# Shaping a minibinder against the phosphatase CobC

The binder covers a surface where helices lie beside an exposed strand, mixing charged side chains with small and nonpolar ones. This surface belongs to CobC, a putative alpha-ribazole-5′-phosphate phosphatase from Methylococcales.

Target sequence: MSRVIIDLLRHGEVDGGLCLGRGCDVPLNARGWSQMRAMLPEHPPWTGIATSPLRRCAEFAGELAGRLGVELRVDERLGELGFGEWEGRPWSELYERHGGQLSDFQRRPDRSPAPDGEHYPDFETRVAAAWEELLGLPGGRHWLVVAHAGTIRAILRRVLEFPVTRLFGIDVPPACLSRIVRDGADAPRLVFHGGRP

Starting minibinder, 89 residues: MSTVRVRPASAGFAIARRTRLRKPDGRELEAFAYLTGASPERYEVRFIVYDADEPLSEVEVVTVYLPRPRSEADGDSVEVDLDRVVAEL

Folding the sequences together gives this model.
């Protein structure tokens, strides 16, 4: 009864190829809904759902929680990294006009925030707090966390303890599902990344 | 008149409040409600509205703005008249 299972689900596709951080609250597009719904097994195992407050996560999480009859927790700490002045701009534009800054961010996100953006150590701290709170809940639960690529990478970095310079060595495509298990007081384990529940 | 009461997160998360809505045409819907923002003068309460009986139905989002209470005696919570939510659907 001391096992905690936490599944991480990245939101599905949104329109426009945009830099979508904490300050951008766009909804899923139709393909994004389809991608996320395709990840649902015939008998979903989740006994509770936690979500980023942003529409692209919370809308799916809310519908699913309602359908399953389970608790929904909305947690501001699970929101994506704040991208400041990059928010809502096409990635193609950012690469063309700010490619050096973007490359610096990708290599050292801990030192090279977007202009007026959230500092990565602060982001990592808030995501870790949400993560540790979920891990600390009573055992025998299977949580689904609906969040963002940056949030999921931060959790995986905490679990696997890899250097921040390797952060973007992990792809997190739309509707990517990952499973983490912790037994008792043992360190959490990544069971799969990009798998099916 | 039906209402739902929501509170801001005190520890970084909020348990969203499940409630039922009835449209004028008699359809019953469900919603999750949570407090998502505030200004000095008002609260912002978001409703994620769905039809539990229709799988793959479209989700609707309604935001209700309410005046900030003068007193903090009841822990920064706000009560929303669900007729206001239905009027926006």
């Amino acid at each position: 009864m001391s096992r905690v299972i936490i599944d991480l689900l990245r939101h599905g596709e949104v329109d426009g190829g945009l830099c979508l951080g904490r300050g951008c609250d766009v909804p899923l597009n139709a393909r994004g809904w389809s991608q996320m719904r395709a990840m649902l097994p015939e008998h979903p195992p989740w006994t509770g759902i936690a979500t980023s407050p942003l529409r692209r996560c919370a809308e799916f999480a809310g519908e699913l929680a309602g359908r399953l009859g389970v608790e929904l927790r909305v947690d501001e700490r699970l929101g994506e990294l704040g991208f400041g002045e990059w928010e809502g701009r096409p990635w193609s534009e950012l690469y063309e006009r700010h490619g050096g800054q973007l490359s610096d961010f990708q290599r050292r996100p801990d030192r090279s925030p977007a202009p007026d953006g959230e500092h990565y150590p602060d982001f990592e701290t808030r995501v870790a707090a949400a993560w540790e709170e979920l891990l600390g809940l009573p055992g025998g639960r299977h949580w689904l966390v609906v969040a963002h690529a940056g949030t999921i990478r931060a959790i995986l970095r905490r679990v696997l303890e890899f250097p921040v310079t390797r952060l973007f060595g992990i792809d997190v495509p739309p509707a990517c599902l990952s499973r983490i298990v912790r037994d008792g007081a043992d360190a959490p384990r990544l069971v799969f990344h990009g798998g099916r529940p | 008149m039906s209402t739902v009461r929501v509170r801001p997160a005190s520890a970084g998360f909020a348990i969203a409040r499940r409630t039922r809505l009835r449209k004028p045409d008699g359809r019953e819907l469900e919603a999750f409600a949570y407090l998502t923002g505030a200004s000095p003068e008002r609260y912002e309460v978001r409703f994620i509205v769905y039809d539990a009986d229709e799988p793959l139905s479209e989700v609707e989002v309604v935001t209700v703005y309410l005046p900030r209470p003068r007193s903090e005696a009841d822990g920064d919570s706000v009560e929303v008249d669900l007729d206001r939510v239905v009027a926006e659907l």

All structures here are modeled, so every binding effect is a prediction rather than a measurement. Each step mutates the binder, starting from the best design so far and being compared with it.

## Step 1

Q: How does the Val61 to Ser variant stack up on predicted binding?

A: Far ahead, and it is carried forward. On the binder's sixth strand, valine rests against target Glu59. Serine hydrogen-bonds to that glutamate and packs against target Arg55. A hydroxyl probably suits this charged patch better than a nonpolar branch.

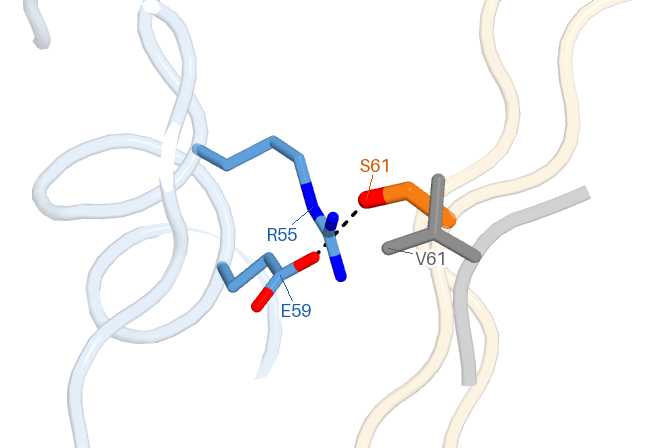
Val61 to Ser, with the old side chain gray, the new one orange, and target Arg55 and Glu59 blue. In every panel, a dashed line is a polar contact in that particular model; the text counts only contacts that most of the models share.

## Step 2

Q: Does Ala16 to Gly favour predicted binding or disfavour it?

A: Neither, it seems, so alanine stays. This loop position keeps its backbone hydrogen bond with target Leu72 but no longer packs against it, and binder Ile15 leaves target Glu71. The backbone pairing may matter more than the methyl group.

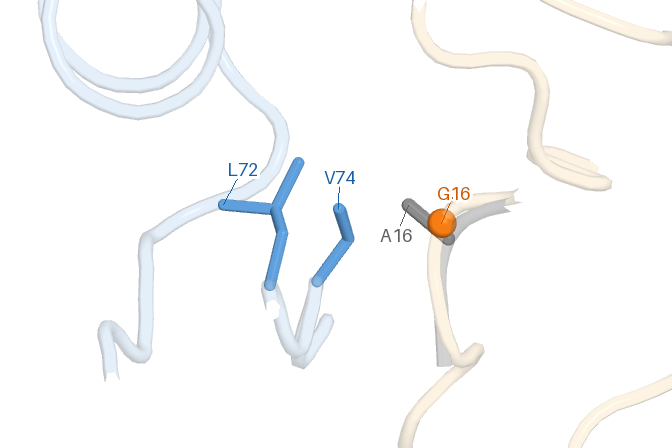
Ala16 to Gly, with target Leu72 and Val74.

## Step 3

Q: Is Ala11 to Gly expected to be affinity-enhancing or affinity-reducing?

A: Enhancing, and it is kept. This loop residue gives up a backbone hydrogen bond to target Arg77 and now only grazes Arg77 and Glu133. Elsewhere, the backbones of binder Asp51 and Glu54 gain bonds to target Arg67. Glycine's flexibility may let the binder settle differently.

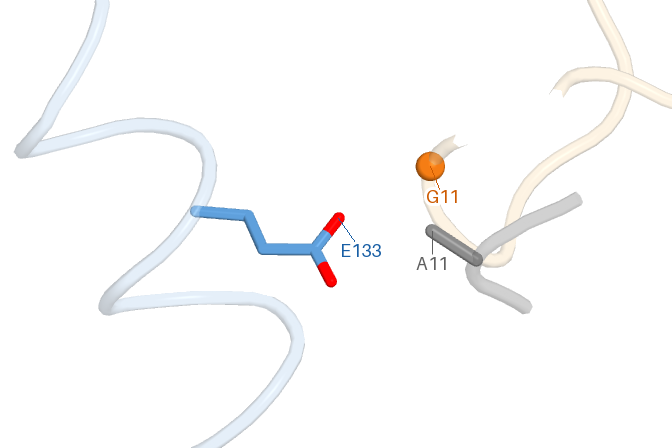
Ala11 to Gly, with target Glu133.

## Step 4

Q: How does Ser57 to Pro affect the computed favourability of binding?

A: It is about unchanged, and serine stays. Proline preserves this loop's backbone bond to target Arg37 and adds packing on target Glu63, but binder Asp51 loses its bond to target Arg67. Gain and loss may cancel.

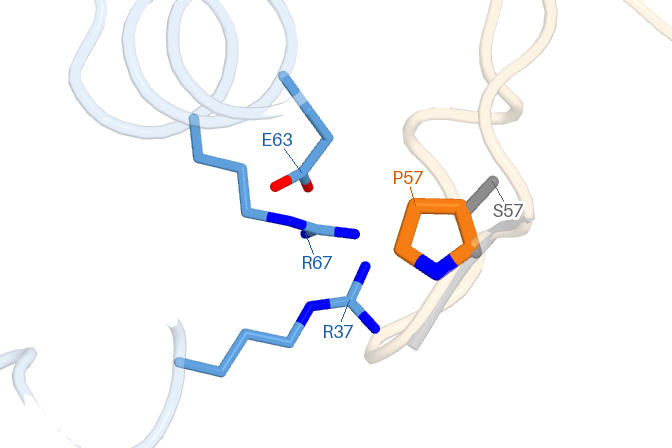
Ser57 to Pro, with target Arg37, Glu63 and Arg67.

## Step 5

Q: How would you describe the predicted impact of Ala16 to Tyr on binding?

A: Strongly negative, so it is dropped. Alanine fits against target Leu72 while pairing with its backbone; with tyrosine, no reliable bound arrangement emerges. A site that accepts alanine or glycine probably lacks room for a ring.

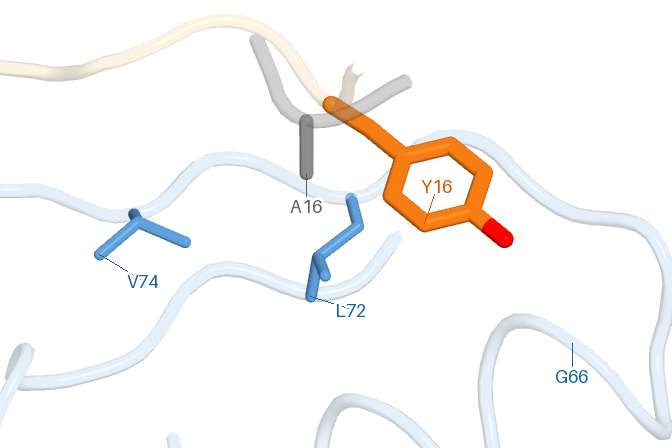
Ala16 to Tyr, with target Gly66, Leu72 and Val74.

## Step 6

Q: Where does Ile48 to Val leave predicted binding?

A: Far behind, so isoleucine stays. From the fifth strand, it covers Ala58, Glu59 and Gly62 on a target helix, whereas valine reaches only Glu59. Binder Tyr34 gains contact with target Pro53, but contacts with target Glu71, Arg67 and Arg37 are lost. Isoleucine's extra carbon seems to help seat the binder.

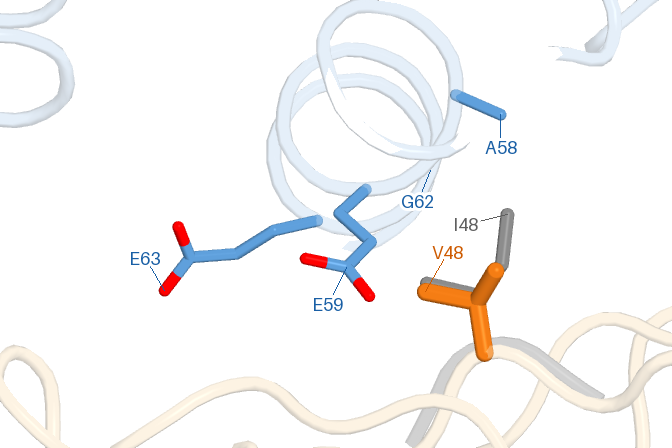
Ile48 to Val, with target Ala58, Glu59, Gly62 and Glu63.

## Step 7

Q: Does Ile15 to Asn help or hinder binding in the model?

A: It hinders it and is set aside. On the second strand, isoleucine packs against target Glu71, while asparagine only brushes Glu71, Leu72 and Arg73. Lost packing and asparagine's weaker strand preference may outweigh a new bond from binder Tyr34 to target Pro53's backbone.

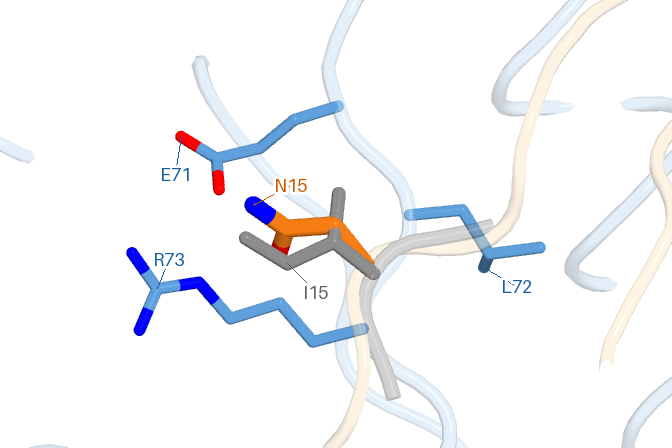
Ile15 to Asn, with target Glu71, Leu72 and Arg73.

## Step 8

Q: Together, are Phe13 to Gln, Ala16 to Pro and Gly37 to Tyr expected to raise or lower affinity?

A: Lower it, so none is kept. Phe13's packing on target Arg73 and Asp75 gives way to a backbone bond with target Val74. Pro16 and Tyr37 make no lasting contact. Binder residues 13 and 15 take over the pairing from 14 and 16, suggesting a slipped strand. Proline, lacking a backbone NH, could be responsible, but its effect is not isolated.

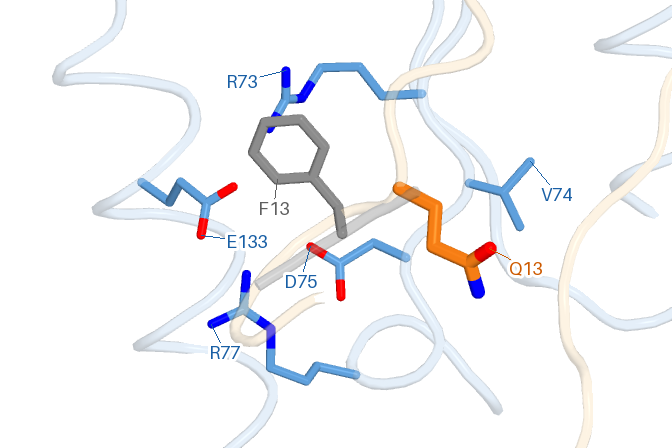
Phe13 to Gln, with target Arg73, Val74, Asp75, Arg77 and Glu133.

## Step 9

Q: What do Phe13 to Leu, Tyr34 to Asn and Asp51 to Leu do to the predicted favourability of binding?

A: It falls sharply, and all are discarded. Beforehand, Phe13 lies on target Arg73 and Asp75, Tyr34 on target Val74, and Asp51's backbone bonds to target Arg67. The variant has no dependable placement, so its contacts cannot show which mutation is responsible.

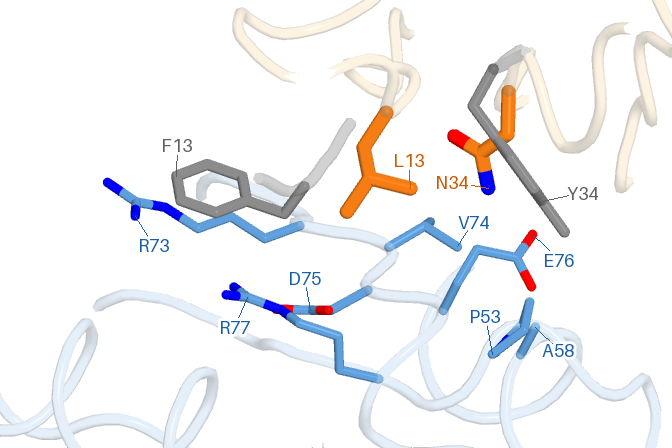
Phe13 to Leu and Tyr34 to Asn, laid onto the earlier design's pose, with target Pro53, Arg73, Val74 and Asp75.

## Step 10

Q: What is the predicted impact on binding of Arg46 to Asn, Tyr50 to Gly and Leu56 to Glu?

A: Strongly negative, and none is retained. The fifth strand loses Arg46's salt bridge to target Asp25 and Tyr50's packing on target Glu63, Gly66 and Arg67. Glu56 replaces packing on target Arg37 with a backbone bond and adds a salt bridge to target Arg67, apparently too little to compensate.

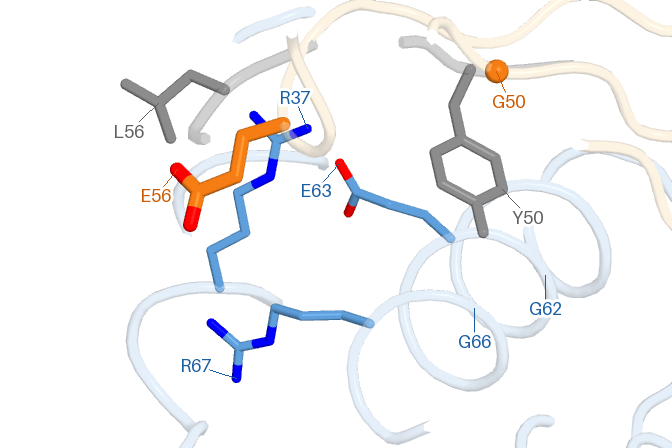
Tyr50 to Gly and Leu56 to Glu, with target Arg37, Glu63, Gly66 and Arg67.

## Step 11

Q: How does Glu54 to Asp compare with the best design so far on predicted binding?

A: It falls behind, so glutamate stays. The charge is the same, yet this residue's backbone bond to target Arg67 disappears. Binder Leu56 and Ser57 also release target Arg37, which bonds to binder Pro55 instead. The shorter side chain may reshape the loop.

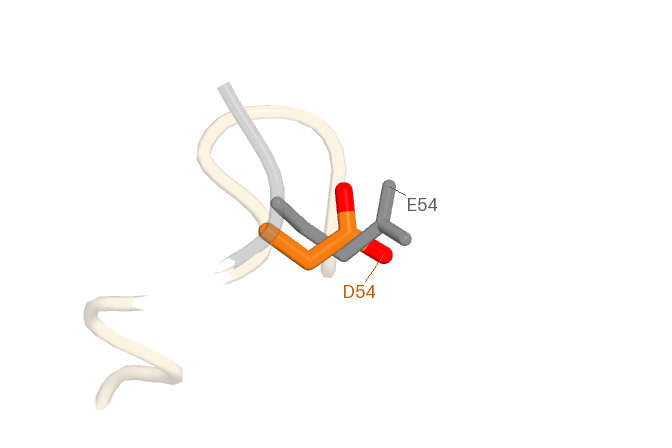
Glu54 to Asp, with no target residue near enough to draw.

## Step 12

Q: Does Phe32 to Gln favour modeled binding or disfavour it?

A: Apparently neither, and it is not adopted. From the fourth strand, phenylalanine covers target Gly62, Ala65, Gly66 and Leu72. Glutamine still packs on Gly62 and Leu72 and hydrogen-bonds to Gly62's backbone. The ring seems dispensable.

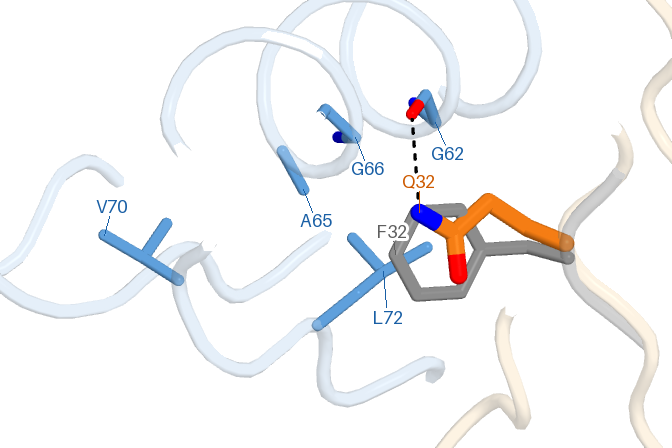
Phe32 to Gln, with target Gly62, Ala65, Gly66 and Leu72.

## Step 13

Q: Is Glu60 to Leu expected to enhance or reduce affinity?

A: Reduce it, so it is dropped. Both residues merely skim target Glu59 from the sixth strand. Binder Phe13 gains packing on target Leu134, while binder Ser57 loses its bond to target Arg37. These distant shifts offer no clear explanation.

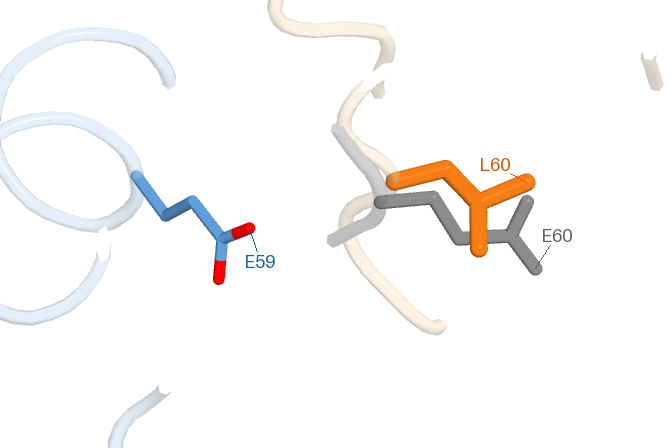
Glu60 to Leu, with target Glu59.

## Step 14

Q: How do Phe32 to Asn, Ile48 to Leu and Leu56 to Tyr affect the computed favourability of binding?

A: It drops steeply, and none is kept. The original residues pack on the target helix around Gly62 and, for Leu56, on target Arg37; the variant finds no convincing fit. Step 6 makes position 48 a suspect, without proving it.

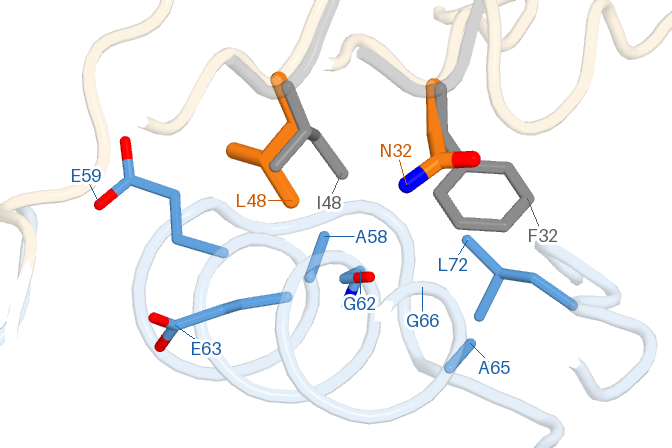
Phe32 to Asn and Ile48 to Leu, laid onto the earlier design's pose, with target Ala58, Glu59, Gly62 and Leu72.

## Step 15

Q: How would you describe the predicted impact of Phe13 to Val, Phe32 to Ala and Leu56 to His on binding?

A: Positive, and all three are carried forward. Val13 preserves packing on target Arg73 and Asp75, as His56 does on target Arg37. Ala32 sheds the ring's contacts, just grazing target Leu72. Binder Gly12 gains a backbone bond with target Glu76. Extended strand pairing may explain the gain, though no single mutation can be credited.

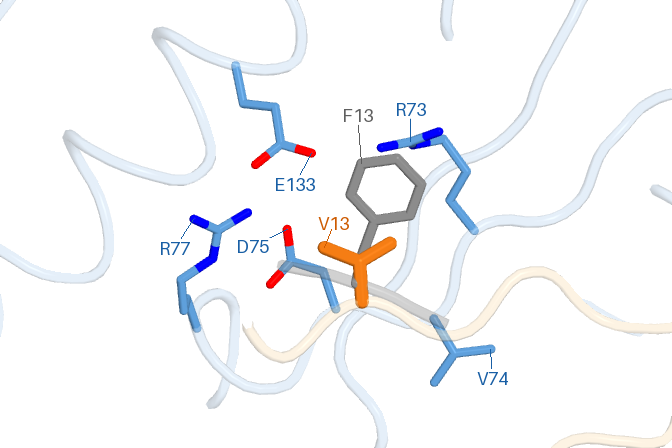
Phe13 to Val, with target Arg73, Val74, Asp75, Arg77 and Glu133.

## Step 16

Q: How does the Ala9 to Pro variant stack up on predicted binding?

A: Roughly level, so alanine stays. Neither residue holds a contact with the target, so stiffening this loop probably matters little.

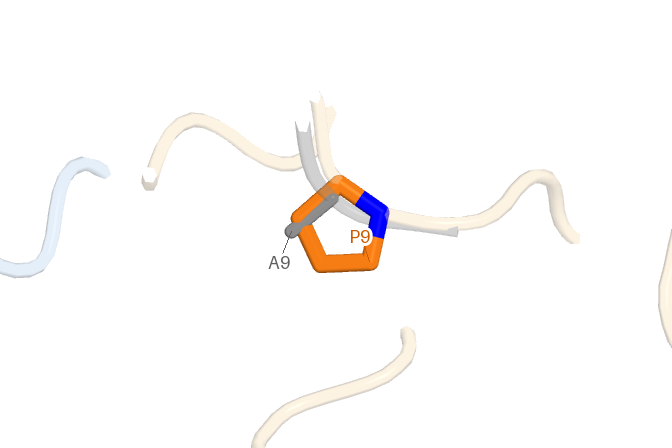
Ala9 to Pro, with no target residue near enough to draw.

## What this target wants

The best design overall combines Val61 to Ser, Ala11 to Gly, Phe13 to Val, Phe32 to Ala and Leu56 to His. Its predicted binding is far better than the starting design's, with a confidently modeled interface.

Final sequence: MSTVRVRPASGGVAIARRTRLRKPDGRELEAAAYLTGASPERYEVRFIVYDADEPHSEVESVTVYLPRPRSEADGDSVEVDLDRVVAEL

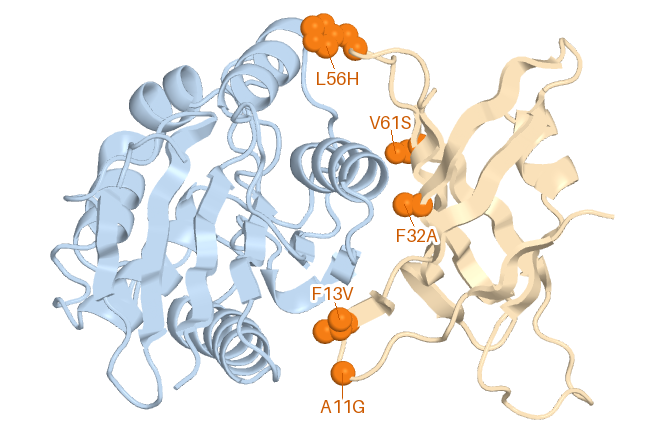
The final complex, with the target pale blue, the binder pale orange and side chains that differ from the start as orange spheres.

The predictions favour backbone pairing of binder residues 12, 14 and 16 with target Glu76, Val74 and Leu72. Around that strand, they favour glycine at 11, isoleucine at 15 and a small residue at 16. Against the target's helices, they favour Ile48 for packing, Ser61 for bonding to target Glu59, and a loop from 51 to 57, including Glu54, whose backbone holds target Arg67 and Arg37.

Binder Tyr34 and Tyr50 supply aromatic packing and Arg46 pairs with target Asp25, though none was changed alone. Positions 13 and 32 need no ring. The predictions discourage bulk at 16, asparagine at 15, shorter side chains at 48 or 54, and leucine at 60.